The target is a bacterial chemotaxis protein.

Target sequence: MVTVDTAWTQQALDSLRVVRRKLYAIPESELGAMSLDDQVKYGDSLHQTGLAILKLEAAKLKGVNDQFKEKEEGLKDAAVRLESDASALADAVKIIRVISDGIKLVTNIVTLLR

Starting nanobody, numbered sequentially along the chain: EVQLVESGGGLVQAGESLRLSCAASGSIAGANVVGWYRQPPGKQREGVAAILAGNIKLYAESVKGRFAISKANAKNTVYLQMNSLRPEDTAVYYCKVRLIVDEYWGQGTQVTVSS

Co-folded model of the target and the binder:
């Protein structure tokens, strides 16, 4: 039986929602001026962040498997660190690149959820 | 592991067209990003065109209106239609596929556009 104590999952959710808000706050005019590579990073990061949020919301309702539970603190640490790193920056390109790099660890753990 | 093989490159005259193909050894239907990049002589690799999740197509400013990216999921193939080619389009062209976290690159195909 998997316990439903999801305090670390809730912290990860809170941090990822901040990260998503940081991405949404970037004006379309700034996005359009970026290189293709940075525009791709933006779109991919927004997609990965949104998917992670949806999967974690579902996990709070349905419970989590043992594999995910073992990595739940690591997920929280990765998400909180990502929020902190992205929030320390004002430059849109730097924000996108930091999120693009950091979201990979979050995504790796979230893929344990079906 | 996904292997990517580009084809369709060659030597063409300015103003002509080429179609590049990138055959994948596995499914690309669920890929988060499929795209084409190029490395001009003596320069860093740069993005040319990409298809993101949701079929969002993006193009580098230098190729908008001349190049068109597409994919055929049933054939596990990504295409780049290159029209109105210019000498500055000369480069080695690479395809890239990013599934969820894993990223795969082809070996590249040379495109040379003479004046």
């Amino acid at each position: 039986m998997v316990t439903v104590d999801t305090a670390w999952t809730q912290q990860a959710l809170d941090s990822l929602r901040v990260v998503r808000r940081k991405l949404y706050a970037i004006p379309e005019s700034e996005l359009g001026a970026m290189s293709l590579d940075d525009q791709v990073k933006y779109g991919d990061s927004l997609h990965q962040t949104g998917l992670a949020i949806l999967k974690l919301e579902a996990a709070k309702l349905k419970g989590v498997n043992d594999q995910f539970k073992e990595k739940e603190e690591g997920l929280k640490d990765a998400a909180v660190r990502l929020e902190s790193d992205a929030s320390a920056l004002a430059d849109a390109v730097k924000i996108i690149r930091v999120i693009s790099d950091g979201i990979k660890l979050v995504t790796n753990i979230v893929t344990l959820l079906r | 592991e996904v292997q990517l093989v580009e084809s369709g490159g060659g030597l063409v005259q300015a103003g002509e067209s080429l179609r590049l193909s990138c055959a994948a050894s596995g499914s690309i239907a669920g890929a988060n990003v499929v795209g084409w990049y190029r490395q001009p002589p003596g320069k860093q690799r740069e993005g040319v065109a990409a298809i993101l999740a949701g079929n969002i197509k993006l193009y580098a400013e230098s190729v908008k209106g001349r190049f068109a990216i597409s994919k055929a999921n049933a054939k596990n193939t990504v295409y780049l239609q290159m029209n109105s080619l210019r000498p500055e389009d000369t480069a080695v062209y690479y395809c890239k596929v990013r599934l969820i976290v894993d990223e795969y690159w082809g070996q590249g195909t040379q495109v040379t556009v003479s004046s």

All structures and outcomes here come from comparing computer predictions of the interface, not from measurements.

The first mutant is A53M, in the binder's CDR2 loop, where Ala53 rests against the target's His47. It scores about level with the starting design, which remains the current lead. Methionine meets the same histidine, and its extra length finds no new partner.

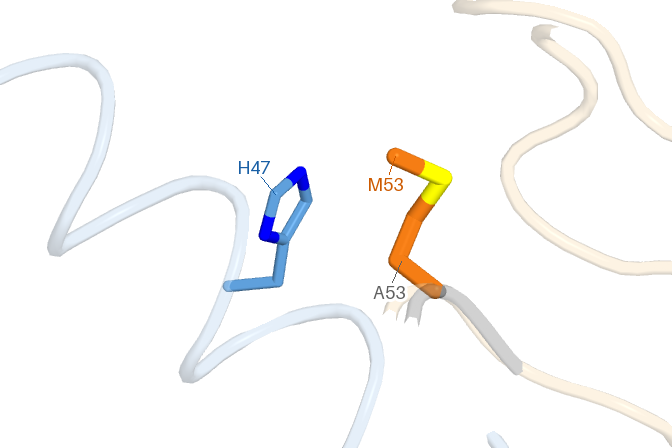
A53M beside target His47, with the old side chain in gray, the new one in orange and the target in blue. Each close-up shows one of several predicted models, with close polar atoms joined by dashes; only those that persist from model to model count as bonds in the text.

A53G instead removes the methyl group that alanine offers to target His47. The modelled interface deteriorates. Glycine makes no lasting contact, and although binder Asn32 now leans on the histidine, that apparently cannot replace a side chain at position 53.

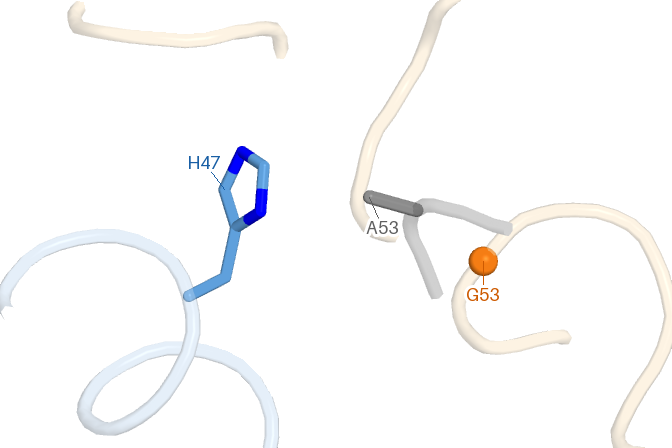
A53G beside target His47.

Next, L52H is paired with R98N. The binder's Leu52, in CDR2, lies against target Val40 and Gly43, while its Arg98, in CDR3, forms a salt bridge with target Asp44. This mutant scores far below the current lead, and its position on the target becomes uncertain. Losing either the hydrophobic contact or the charge pair could be responsible.

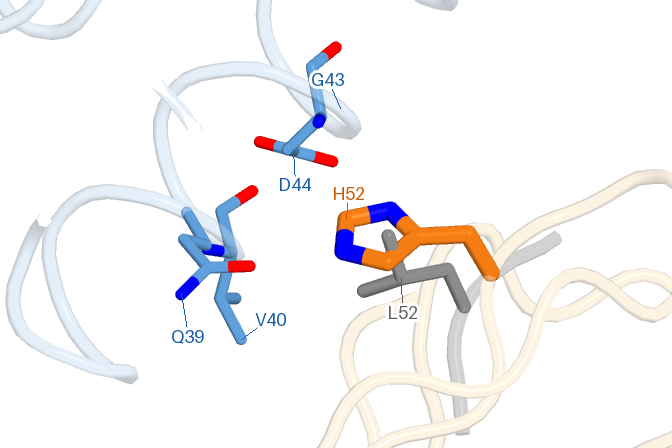
L52H with target Gln39, Val40, Gly43 and Asp44.

V33K and V101Y replace two binder valines: Val33 in CDR1, which touches target Val40 and Asp44, and Val101 in CDR3, which touches target Lys104, Thr107 and Asn108. The modelled interface deteriorates sharply, leaving no reliable binding geometry. Both replacements are larger and may crowd the target, though their effects cannot be separated.

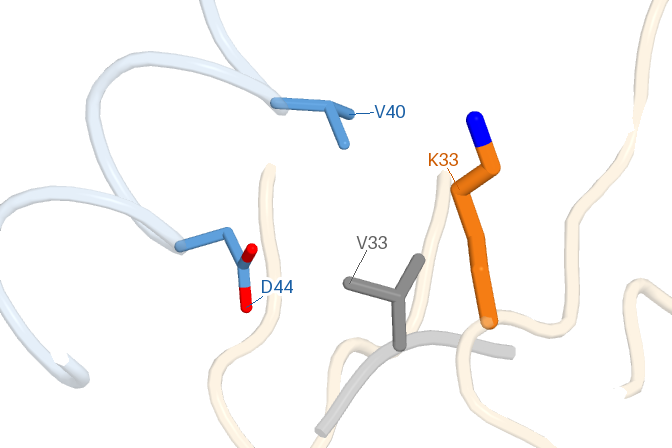
V33K with target Val40 and Asp44.

N32Y puts an aromatic ring in CDR1, where Asn32 only grazes target Asp44, His47 and Gln48. It scores below the current lead. Tyrosine settles against His47 and Gln48, but binder Val101 loses target Thr107, suggesting that making room for the ring disturbs the fit elsewhere.

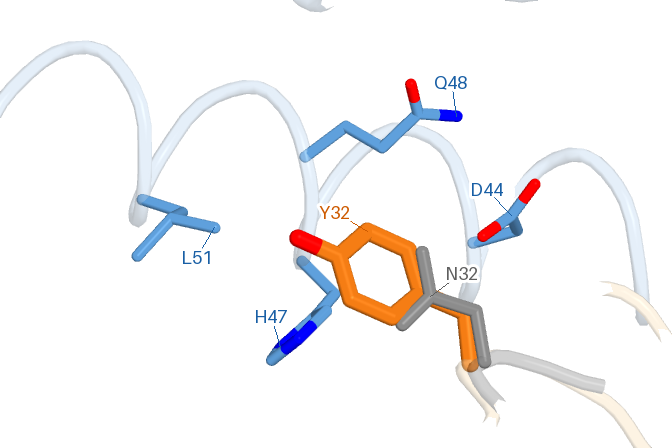
N32Y among target Asp44, His47, Gln48 and Leu51.

L52F changes the binder leucine that covers target Val40 and Gly43. The result falls far below the current lead, with no dependable placement of the nanobody. A glycine leaves a shallow hollow on a helix, and this one may accommodate leucine more readily than a rigid ring.

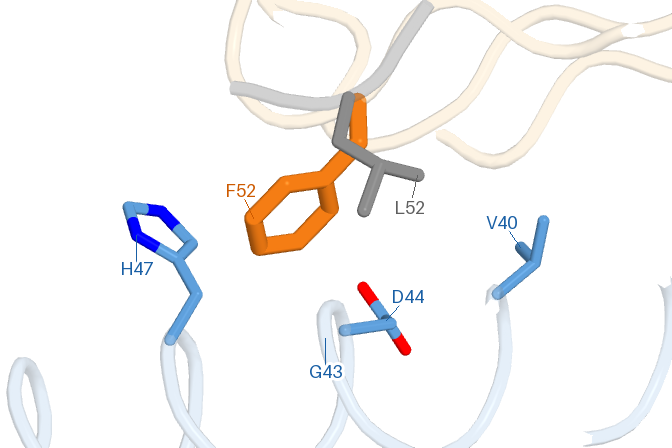
L52F with target Val40, Gly43, Asp44 and His47.

R98K exchanges one positive side chain for another. Binder Arg98 pairs with target Asp44 but also sits near the target's positively charged Lys104. The modelled interface improves greatly, and this mutant becomes the current lead. Lysine keeps the salt bridge, nestles against Asp44 and no longer has the close approach to Lys104, while binder Asn32 gains a hydrogen bond to Asp44. Lysine's compact charged tip probably reaches the aspartate with less repulsion than arginine's broad guanidinium group.

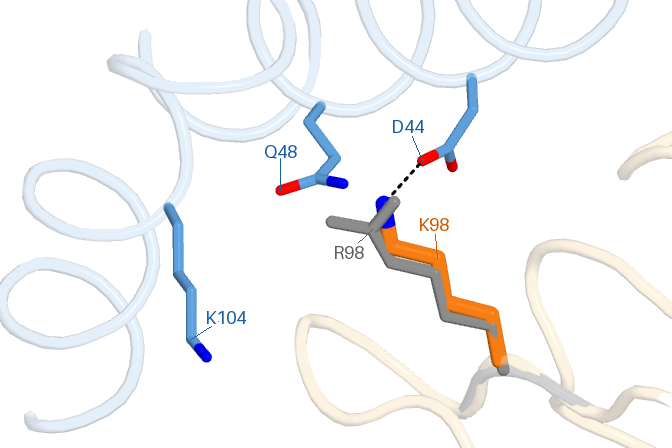
R98K with target Asp44, Gln48 and Lys104.

Further along CDR3, I100L alters an isoleucine that now only brushes target Gln48, Thr107 and Thr111. The mutant scores above the current lead and replaces it. Leucine lies against both threonines, and its backbone forms a hydrogen bond to Gln48. Moving the side chain's branch away from the backbone may let the loop settle into that bond.

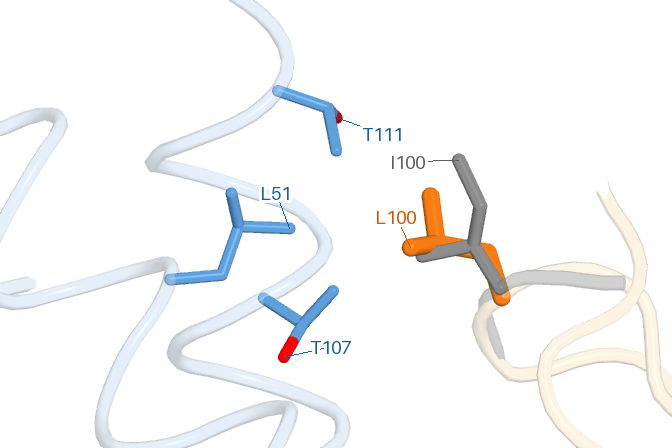
I100L with target Leu51, Thr107 and Thr111.

A50L enlarges a CDR2 alanine that is just within reach of target Leu36 and Val40. The modelled interface deteriorates severely, and the prediction offers no trustworthy arrangement of the pair. There is probably too little space here for leucine.

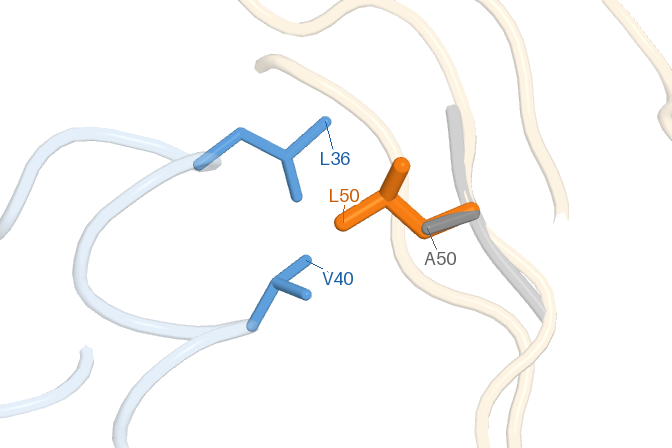
A50L laid onto the earlier design's pose, with target Leu36 and Val40.

G30N adds a side chain to a CDR1 position with no consistent target contact. The modelled interface is essentially unchanged, and the current lead stays. Asparagine finds no steady partner either, which likely explains the indifference.

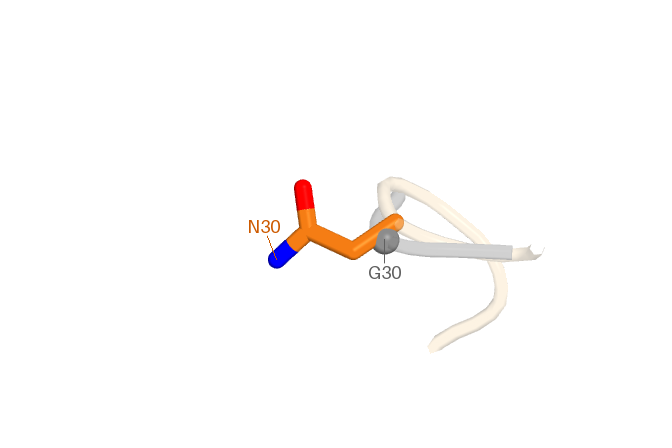
G30N, with no target residue close enough to be drawn.

L58Y and L100V come together. In CDR2, Leu58 touches target Leu36, Gln39 and Val40, while binder Leu100 engages target Gln48, Thr107 and Thr111. The pair scores below the current lead. Tyrosine retains the same partners, but valine loses the backbone hydrogen bond and only skims the surface. Valine branches next to the backbone as isoleucine does, making it the likelier culprit, though neither substitution is tested alone.

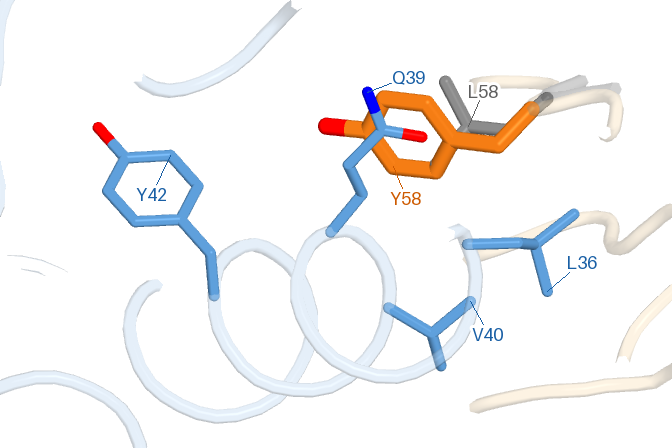
L58Y with target Leu36, Gln39, Val40 and Tyr42.

Another double mutant combines N32I and V101S. Binder Asn32 hydrogen-bonds to target Asp44, and binder Val101 rests on target Lys104 and Thr107. The modelled interface deteriorates steeply. Isoleucine contacts target His47 instead, while serine trades valine's packing for a hydrogen bond to target Asn108. Either exchange could account for the loss.

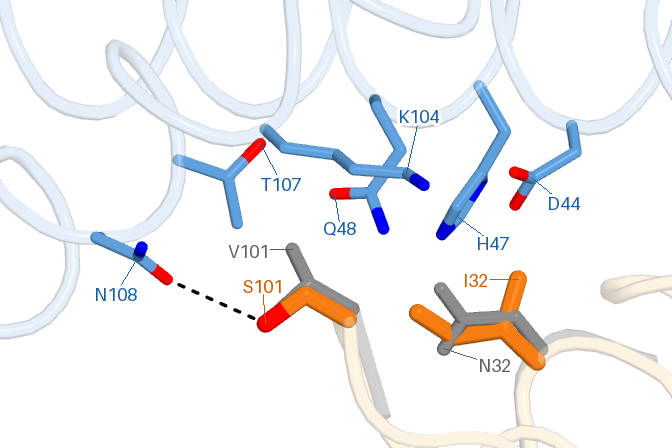
V101S and N32I with target Asp44, His47, Gln48, Lys104, Thr107 and Asn108.

N32K places a positive charge where the binder's asparagine bonds to target Asp44. It scores far below the current lead. Lysine lies against target His47 without forming a salt bridge to Asp44, and binder Leu100 loses its bond to target Gln48. The site seems to suit a short polar group better than a long charged one.

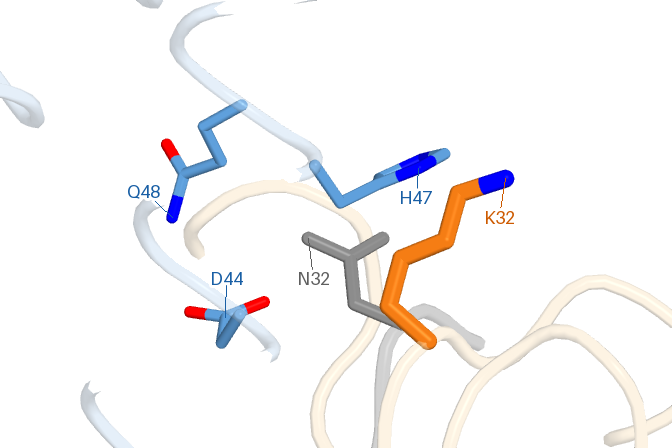
N32K with target Asp44, His47 and Gln48.

V33L adds one carbon to the binder valine touching target Val40 and Asp44. A large deterioration of the modelled interface follows. Leucine keeps only the Val40 contact, so valine's compact shape may be what lets it fit beside the aspartate.

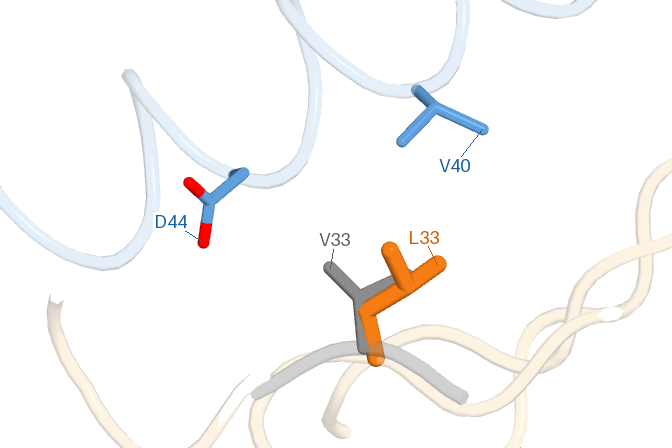
V33L with target Val40 and Asp44.

V101G strips away the binder side chain resting on target Lys104 and Thr107. This mutant lands far below the current lead. Glycine scarcely reaches Lys104, and the hydrogen bonds from binder Asn32 to target Asp44 and from binder Leu100 to target Gln48 both disappear. Valine probably helps hold CDR3 in a position that supports the wider interface.

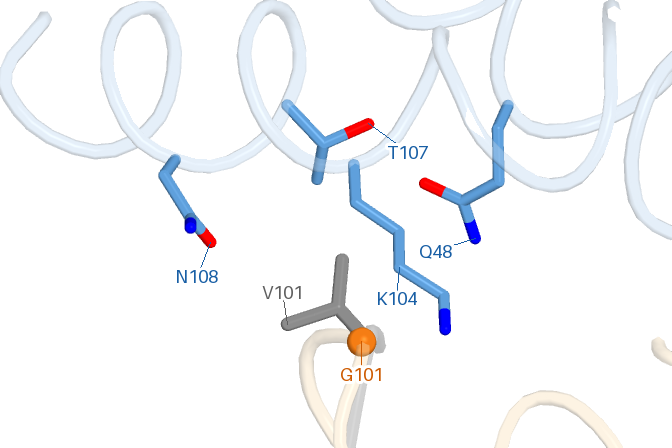
V101G with target Gln48, Lys104, Thr107 and Asn108.

A53V is combined with K96Y. Binder Ala53 touches target His47, whereas Lys96, in CDR3, has no stable contact with the target. The modelled interface improves, and both substitutions enter the current lead. Valine still meets His47 and tyrosine gains no steady partner, so the contacts do not explain the gain, and neither substitution can take the credit alone.

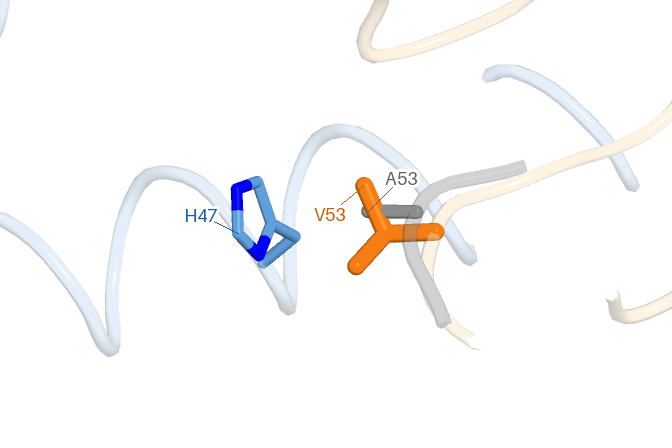
A53V beside target His47.

L100M replaces the binder leucine that lies on target Thr107 and Thr111 and bonds through its backbone to target Gln48. It scores roughly even with the current lead and is not kept. Methionine preserves the hydrogen bond but not the threonine packing, hinting that the bond matters more.

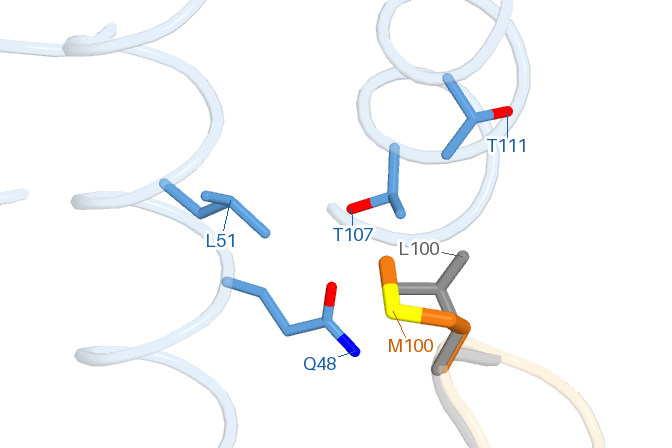
L100M with target Gln48, Leu51, Thr107 and Thr111.

L58R introduces a charge where the binder's leucine covers target Leu36, Gln39 and Val40. The modelled interface deteriorates. Arginine leaves that patch for a salt bridge with target Glu28, and packing is also lost between binder Tyr37 and target Asp37 and between binder Leu52 and target Gly43. The new charge pair appears to be worth less than the contacts it displaces.

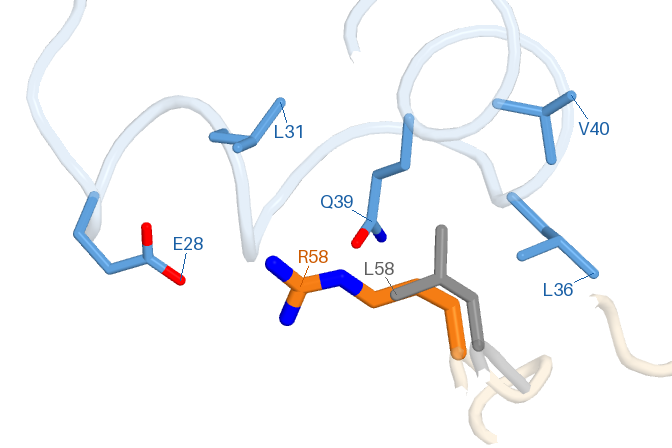
L58R with target Glu28, Leu31, Leu36, Gln39 and Val40.

L52T puts a smaller, more polar residue in place of the binder leucine on target Val40 and Gly43. It scores far below the current lead. Threonine reaches only Val40. Binder Asn32 picks up target His47, but the binder's Val33 and Tyr37 lose their packing on target Asp44 and Asp37, and its Leu100 loses the bond to target Gln48. Leucine's size and shape may help seat the whole nanobody.

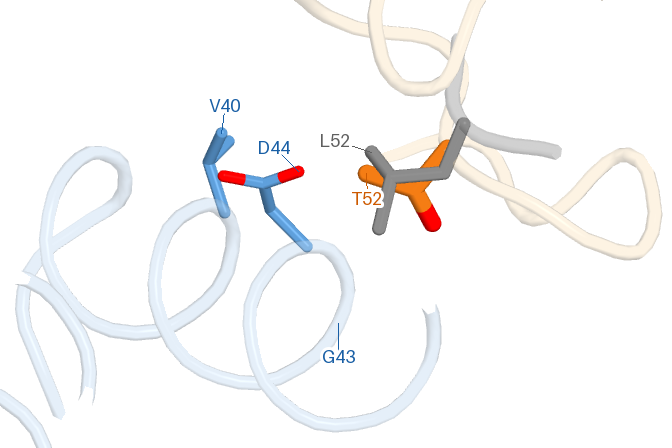
L52T with target Val40, Gly43 and Asp44.

The best design overall carries A53V, K96Y, R98K and I100L. It scores far above the starting nanobody, and its interface is predicted with confidence.

Final sequence: EVQLVESGGGLVQAGESLRLSCAASGSIAGANVVGWYRQPPGKQREGVAAILVGNIKLYAESVKGRFAISKANAKNTVYLQMNSLRPEDTAVYYCYVKLLVDEYWGQGTQVTVSS

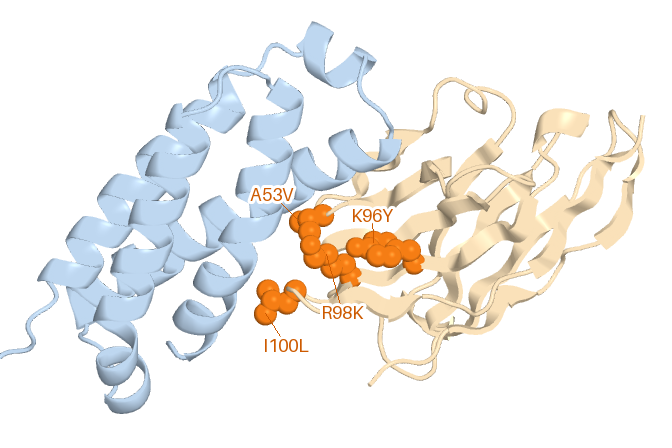
The final complex, with the target in pale blue, the binder in pale orange and side chains that differ from the start as orange spheres.

On this helical surface, the predictions favor a binder organized around target Asp44, with lysine at binder position 98 for the salt bridge, asparagine at 32 for a hydrogen bond and a compact valine at 33. They favor leucines at binder positions 52 and 58 to cover the patch around target Leu36, Val40 and Gly43, and a nonpolar side chain at 53 against target His47. In CDR3, leucine or methionine at 100 supports the backbone bond to target Gln48, and valine at 101 covers target Lys104 and Thr107. The binder's framework Tyr37 adds a hydrogen bond to target Asp37.

The same predictions argue against extra bulk at binder positions 32, 33 and 50, a ring or a small polar residue at 52, glycine at 53 or 101, and arginine at 58 or 98. A new contact tends not to help the modelled interface when it comes at the cost of this network.